Client: The target is a phage gp6-like head-tail connector protein: MGITEIKEFLRLEQDYTEEDMFLNALIQASEGYIYNATGLNGTDITDANQIELYKLAQKLLITHWYENREAISEKKTDKIAFSLNSILVQLQYCYEGDTV

My starting design is a 93-residue minibinder: SKKKEEALEVLKSQLELLKDAVKEGEISKEDLKFFFKALKITLKKIKEKVPEIKDLIEELEKEVDEAEKSSEDPQEQIKKLIKAFEKFIKLIQ

Backbone model:
């Protein structure tokens, strides 16, 4: 996942660089979150369909955190996207079919 | 077969999430759009992993597309999707 892709998804201009450090931190956090949820590292994915699904999970996580970057912690735990939970289960299925 | 049962379990889990979503009433159009995109990717993967059910998966893909186009209301789209999944699960068992 690159910062260009996430800016397009968030509808941010590419020359809006004031939040680049924050966006890069969110990209890294999404990788850790997906690893903790599925055991999957993004760098191990070679299948194009699985890469697309992994990137979609990242986009949903980053959007959630970006839109809820306020200090009010109660809202950040209540509104994980329905599709994210679905995507994580699907991603794990697509990956686990190849290993013990 | 074990591969068929694994695919069936994933699709059953998605059906339960859809049923919960109808009860909660809190699904946005955008959230459901991402669900449809992800589901189509997974159905392609199932056809690769379990070619013996390819024709049934292709029928499910058609019903998924029809549900996506059927209404502007996410609740109506989800209800049609639930019916499609229930039909598929009965046929494959």
């Amino acid at each position: 996942m690159g910062i260009t892709e996430i800016k397009e998804f968030l509808r941010l201009e590419q020359d809006y660089t004031e939040e680049d450090m924050f966006l890069n931190a969110l990209i890294q956090a999404s990788e850790g979150y997906i690893y903790n949820a599925t055991g999957l590292n993004g760098t191990d994915i070679t299948d194009a369909n699985q890469i697309e699904l992994y990137k979609l999970a990242q986009k949903l996580l980053i959007t959630h955190w970006y839109e809820n970057r306020e200090a009010i912690s109660e809202k950040k735990t209540d509104k994980i996207a329905f599709s994210l939970n679905s995507i994580l289960v699907q991603l794990q299925y697509c990956y686990e079919g190849d290993t013990v | 077969s074990k591969k068929k049962e694994e695919a069936l379990e994933v699709l059953k889990s998605q059906l339960e999430l859809l049923k919960d979503a109808v009860k909660e009433g809190e699904i946005s159009k955008e959230d459901l759009k991402f669900f449809f995109k992800a589901l189509k990717i997974t159905l392609k993967k199932i056809k690769e992993k379990v070619p013996e059910i390819k024709d049934l998966i292709e029928e499910l893909e058609k019903e998924v597309d029809e549900a996506e186009k059927s209404s502007e209301d996410p609740q109506e789209q989800i209800k049609k999707l639930i019916k499609a999944f229930e039909k598929f699960i009965k046929l494959i068992q």

Where do they meet?

Consultant: The binder's first two helices lie against the target's stretch from F82 to C94, and its second helix also reaches target F9, N49, E52, L56 and L60. Every structure and outcome here is a model's prediction, with no experiment behind it.

Client: The first round is E6Q, in binder helix 1, where the glutamate grazes target Y93. What happens?

Consultant: It is predicted to be harmless, with no gain, so the starting design remains the incumbent, our best so far. The neutral glutamine settles against Y93, apparently to little effect.

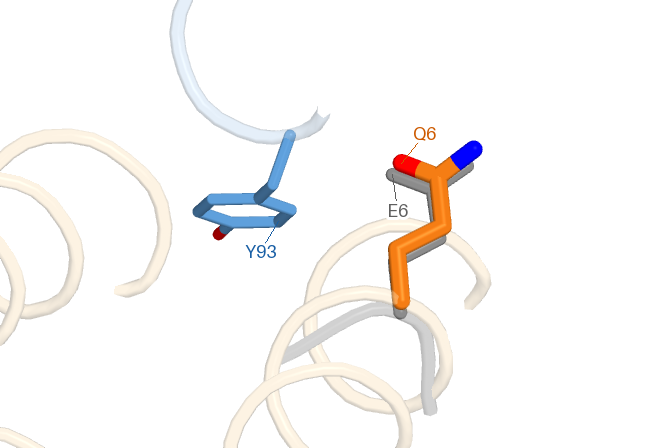
E6Q is shown beside target Y93, with the old side chain gray, the new one orange and target residues blue. Throughout, dashed lines are the polar contacts of just the one model drawn; the text follows the consensus of the predictions, so the two can differ.

Client: What about A38N? This helix 2 alanine rests on target I87.

Consultant: That substitution is predicted to be harmful and is dropped. No reliable bound arrangement emerges, so I can only infer that asparagine is too large or polar for this spot.

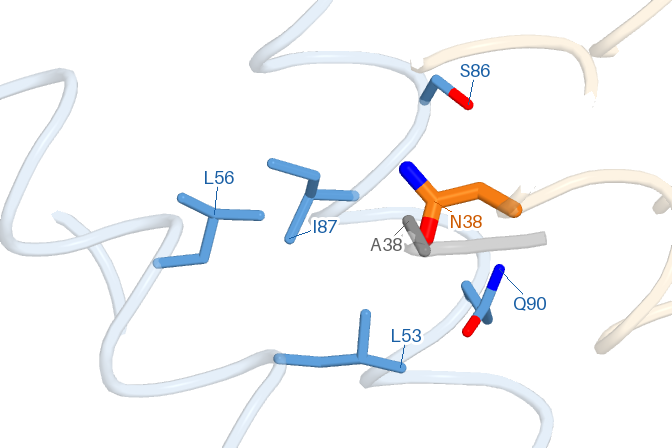
A38N is shown with target L53, L56, S86, I87 and Q90.

Client: And E6K, reversing the charge that brushes target Y93?

Consultant: Harmless, by prediction, and the incumbent stands. Lysine only skims target Y93 and E96, and a new hydrogen bond from the binder's L39 backbone to target Q90 brings no evident benefit.

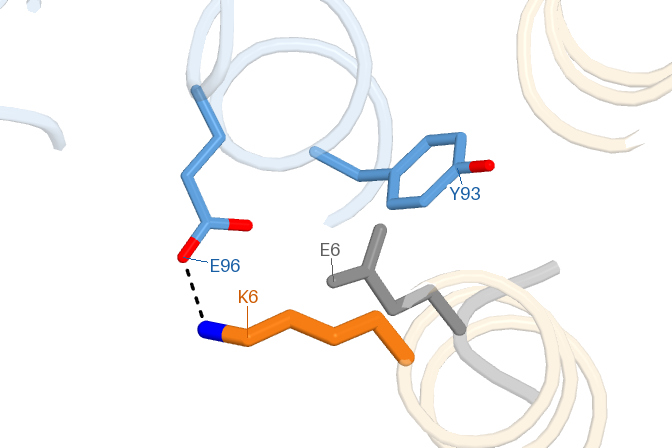
E6K is shown with target Y93 and E96.

Client: Binder I27, in the loop between the helices, leans on target F82. How does I27W fare?

Consultant: It is expected to be harmless, but is not adopted. Tryptophan still meets F82, while binder D31 loses its hydrogen bonds to the backbone of target F82 and S83. The larger ring may offset that loss.

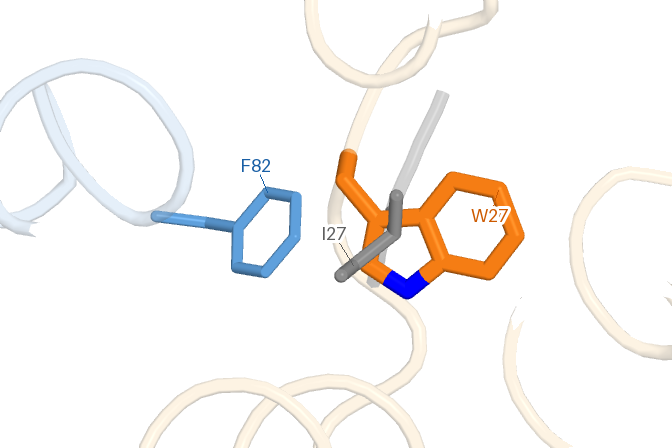
I27W is shown against target F82.

Client: Suppose E6D shortens the glutamate at the edge of target Y93?

Consultant: The prediction is neutral, so E6 stays. Aspartate keeps the charge and the glancing contact, which probably leaves the interface much as it is.

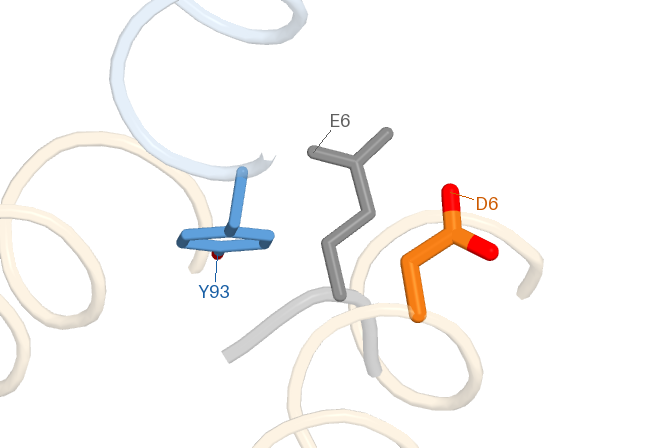
E6D is shown beside target Y93.

Client: In helix 2, E48 sits near target D47, another negative charge. What does E48D do?

Consultant: It comes out as harmless in the model, leaving the incumbent in place. Aspartate makes no lasting target contact, which suggests that the repulsion it removes costs little.

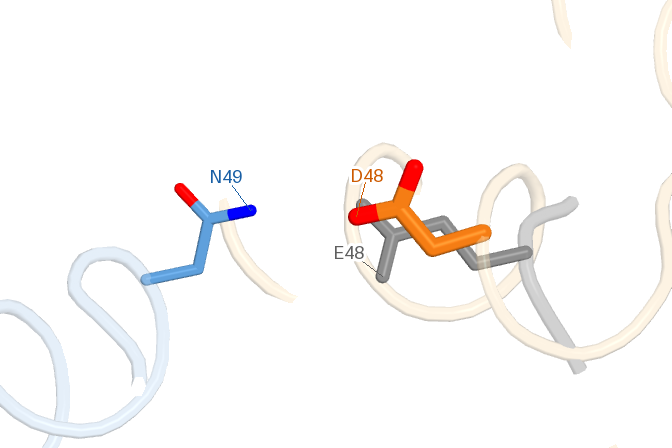
E48D is shown near target N49.

Client: T42, also in helix 2, touches target Q90 and hydrogen-bonds to it. What about T42Q?

Consultant: This is predicted to be very helpful, and it becomes the incumbent. Glutamine lies against Q90 without that hydrogen bond. Binder E9 now reaches target Y93, and binder K44 and K45 reach target N49, while some packing on target S86, C94 and Y93 disappears. The longer side chain may reseat the helices more favorably.

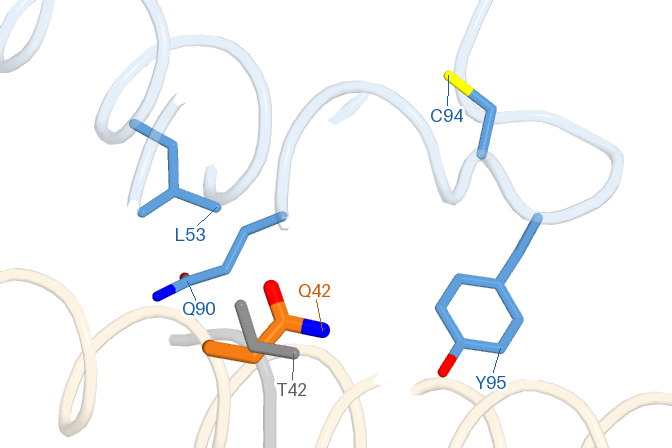
T42Q is shown with target L53, Q90, C94 and Y95.

Client: With Q42 in place, A38G removes the methyl group that meets target I87. What follows?

Consultant: The model finds it helpful, and G38 is carried forward. Glycine only brushes target L53, L56, I87 and Q90. It usually destabilizes helices, but together with the asparagine result, this suggests that space is tight here.

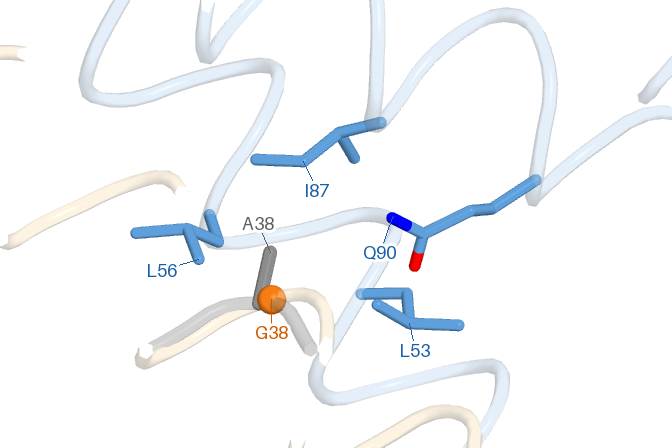
A38G is shown with target L53, L56, I87 and Q90.

Client: F34 in helix 2 nestles against target F9 and L60. How about F34Y?

Consultant: It is predicted to be harmful, so F34 stays. Tyrosine keeps both partners, but its hydroxyl may suit this greasy patch poorly. Binder K3 and A7 also lose the contacts they have with target Y95 in the incumbent, though K3 gains a salt bridge to target E96.

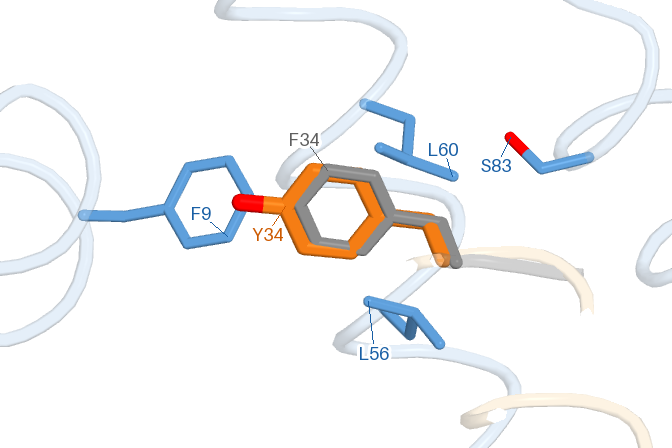
F34Y is shown with target F9, L56, L60 and S83.

Client: Its neighbor F35 covers target F82, S83 and S86. And F35Y?

Consultant: Very harmful, the prediction says, and it is discarded. The ring retains those partners, while binder Q14 stops packing against target Q90. Burying a hydroxyl without a hydrogen-bond partner is a plausible cost, though the contacts hardly explain so large a drop.

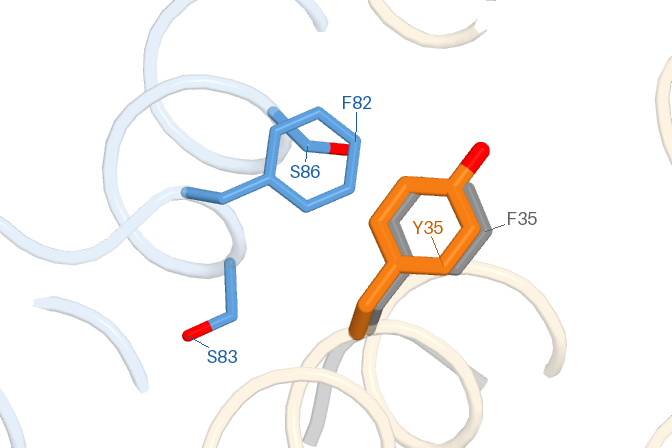
F35Y is shown with target F82, S83 and S86.

Client: K45 in helix 2 now touches target N49 and Y95, hydrogen-bonds to Q50 and the Y93 backbone, and forms a salt bridge with D98. What does K45N give?

Consultant: A harmful change is predicted, and the lysine remains. Asparagine keeps only N49, and binder K3, A7 and K49 let go of target Y95. It presumably lacks the reach and charge to hold this network together.

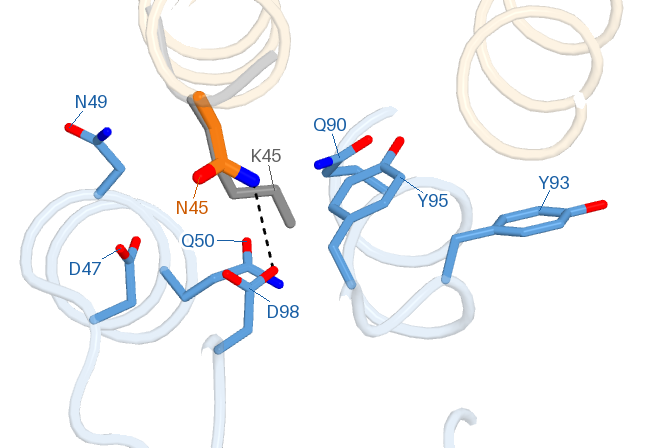
K45N is shown with target residues including N49, Q50, Y93, Y95 and D98.

Client: I41, a turn earlier, sits against target N49, E52 and L53. What about I41H?

Consultant: It is predicted to be severely harmful, so the incumbent holds. The model cannot place the binder with confidence. A flat, polar ring is probably a poor replacement for a branched hydrocarbon against this target helix.

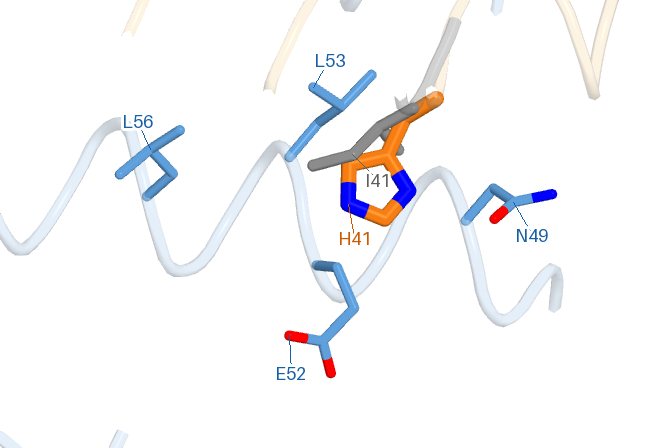
I41H is shown with target N49, E52, L53 and L56.

Client: D31, early in helix 2, touches target A81 and F82, and hydrogen-bonds to the S83 side chain and the backbone of F82 and S83. How does D31E do?

Consultant: The expected effect is very harmful, and D31 is retained. There is no dependable complex to inspect. Since the charge is unchanged, geometry is the likely issue: aspartate seems to cap the start of the target helix, and an extra methylene could overshoot.

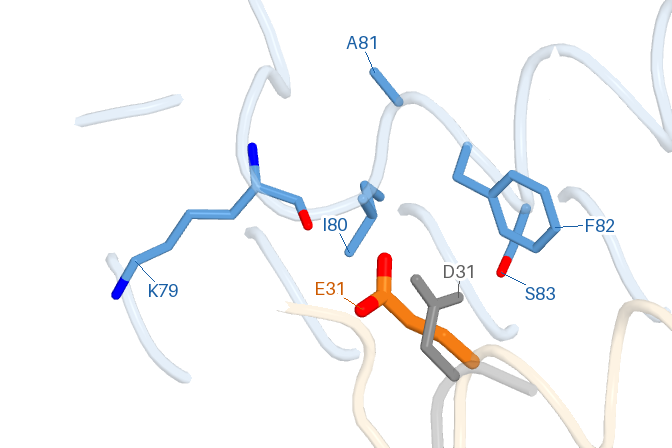
D31E is shown with target K79, I80, A81, F82 and S83.

Client: Binder Q42 lies against target Q90. What happens with Q42L?

Consultant: This round is predicted to be strongly harmful, so glutamine stays. Leucine touches target Q90 and Y93, but helix 1 contacts shift: binder K3 and A7 lose target Y95, and A7 replaces E9 on Y93. Since glutamine also beats threonine, the position seems to need both length and polarity.

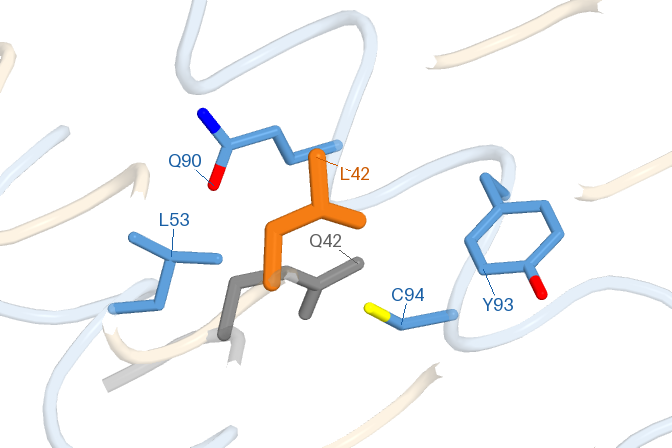
Q42L is shown with target L53, Q90, Y93 and C94.

Client: In helix 1, L17 rests on target F82 and S86. And L17N?

Consultant: The model rates it very harmful, and it is set aside. Asparagine keeps F82 but loses S86, and helix 1 gives up contacts with target Q90 and Y95. A small polar amide probably covers the F82 ring less well than leucine.

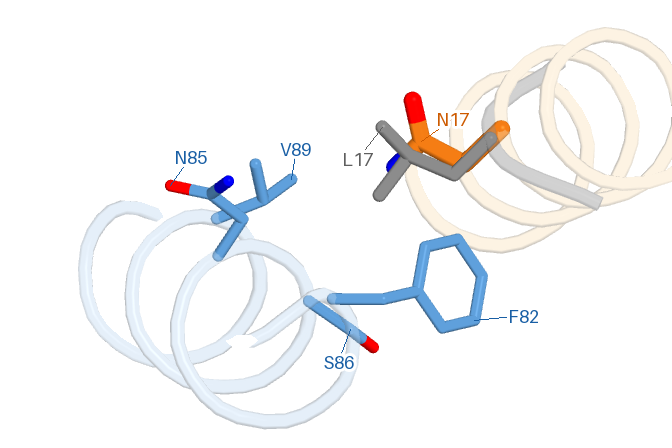
L17N is shown with target F82, N85, S86 and V89.

Client: In the incumbent, binder E6 leans on target Y95. What does E6Q do in this setting?

Consultant: Here it is predicted to be helpful, and it joins the incumbent. Glutamine keeps Y95 and hydrogen-bonds to the backbone of target C94. Binder Q42 also gains a hydrogen bond to target Q90, and binder K49 packs against target D47. The same substitution is neutral in the starting design, so the intervening changes probably bring its amide within reach of a partner.

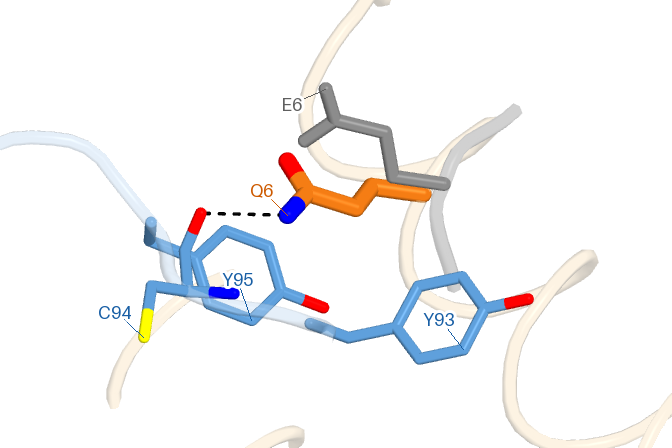
E6Q is shown with target Y93, C94 and Y95.

Client: K37 in helix 2 lies along target L56. What about K37Y?

Consultant: It is predicted to be harmful, and K37 stays. Tyrosine keeps L56 and adds a hydrogen bond to target E52, while binder D31 picks up target A81. Those contacts do not explain the decline.

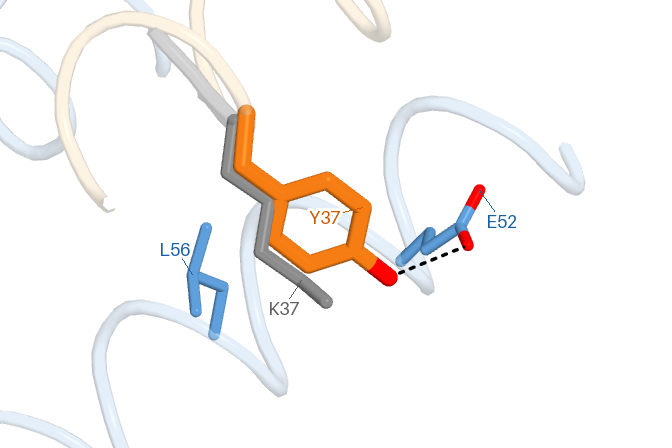
K37Y is shown with target E52 and L56.

Client: Which design comes out best overall?

Consultant: The one carrying E6Q/A38G/T42Q, predicted to be far better than the start, with a confidently modelled interface: SKKKEQALEVLKSQLELLKDAVKEGEISKEDLKFFFKGLKIQLKKIKEKVPEIKDLIEELEKEVDEAEKSSEDPQEQIKKLIKAFEKFIKLIQ

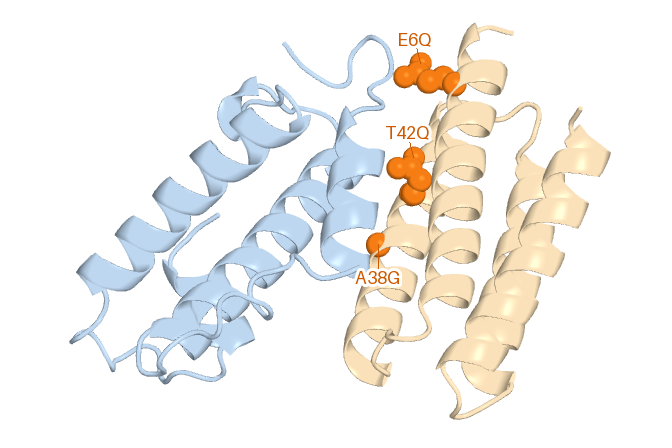
The final complex is shown with the target pale blue, the binder pale orange and the side chains that differ from the start as orange spheres.

Client: So what does this target want from a binder?

Consultant: The predictions favor hydrophobic side chains in the middle of the interface: binder L17, I27 and F35 around target F82, binder F34 against target F9 and L60, and binder I41 against target L53. They also favor minimal bulk at binder position 38, where glycine does best.

Around that core, they favor polar groups of the proper length. Binder D31 holds the backbone of target F82 and S83, binder Q14 and Q42 engage target Q90, and the long, positive binder K45 reaches target Q50 and D98. With Q42 and G38 present, binder Q6 adds a bond to the target's C94 backbone.

On the binder, they argue against hydroxyls on the rings at 34 and 35, polar replacements at 17 and 41, asparagine at 38 or 45, a longer acid at 31, leucine at 42 and tyrosine at 37.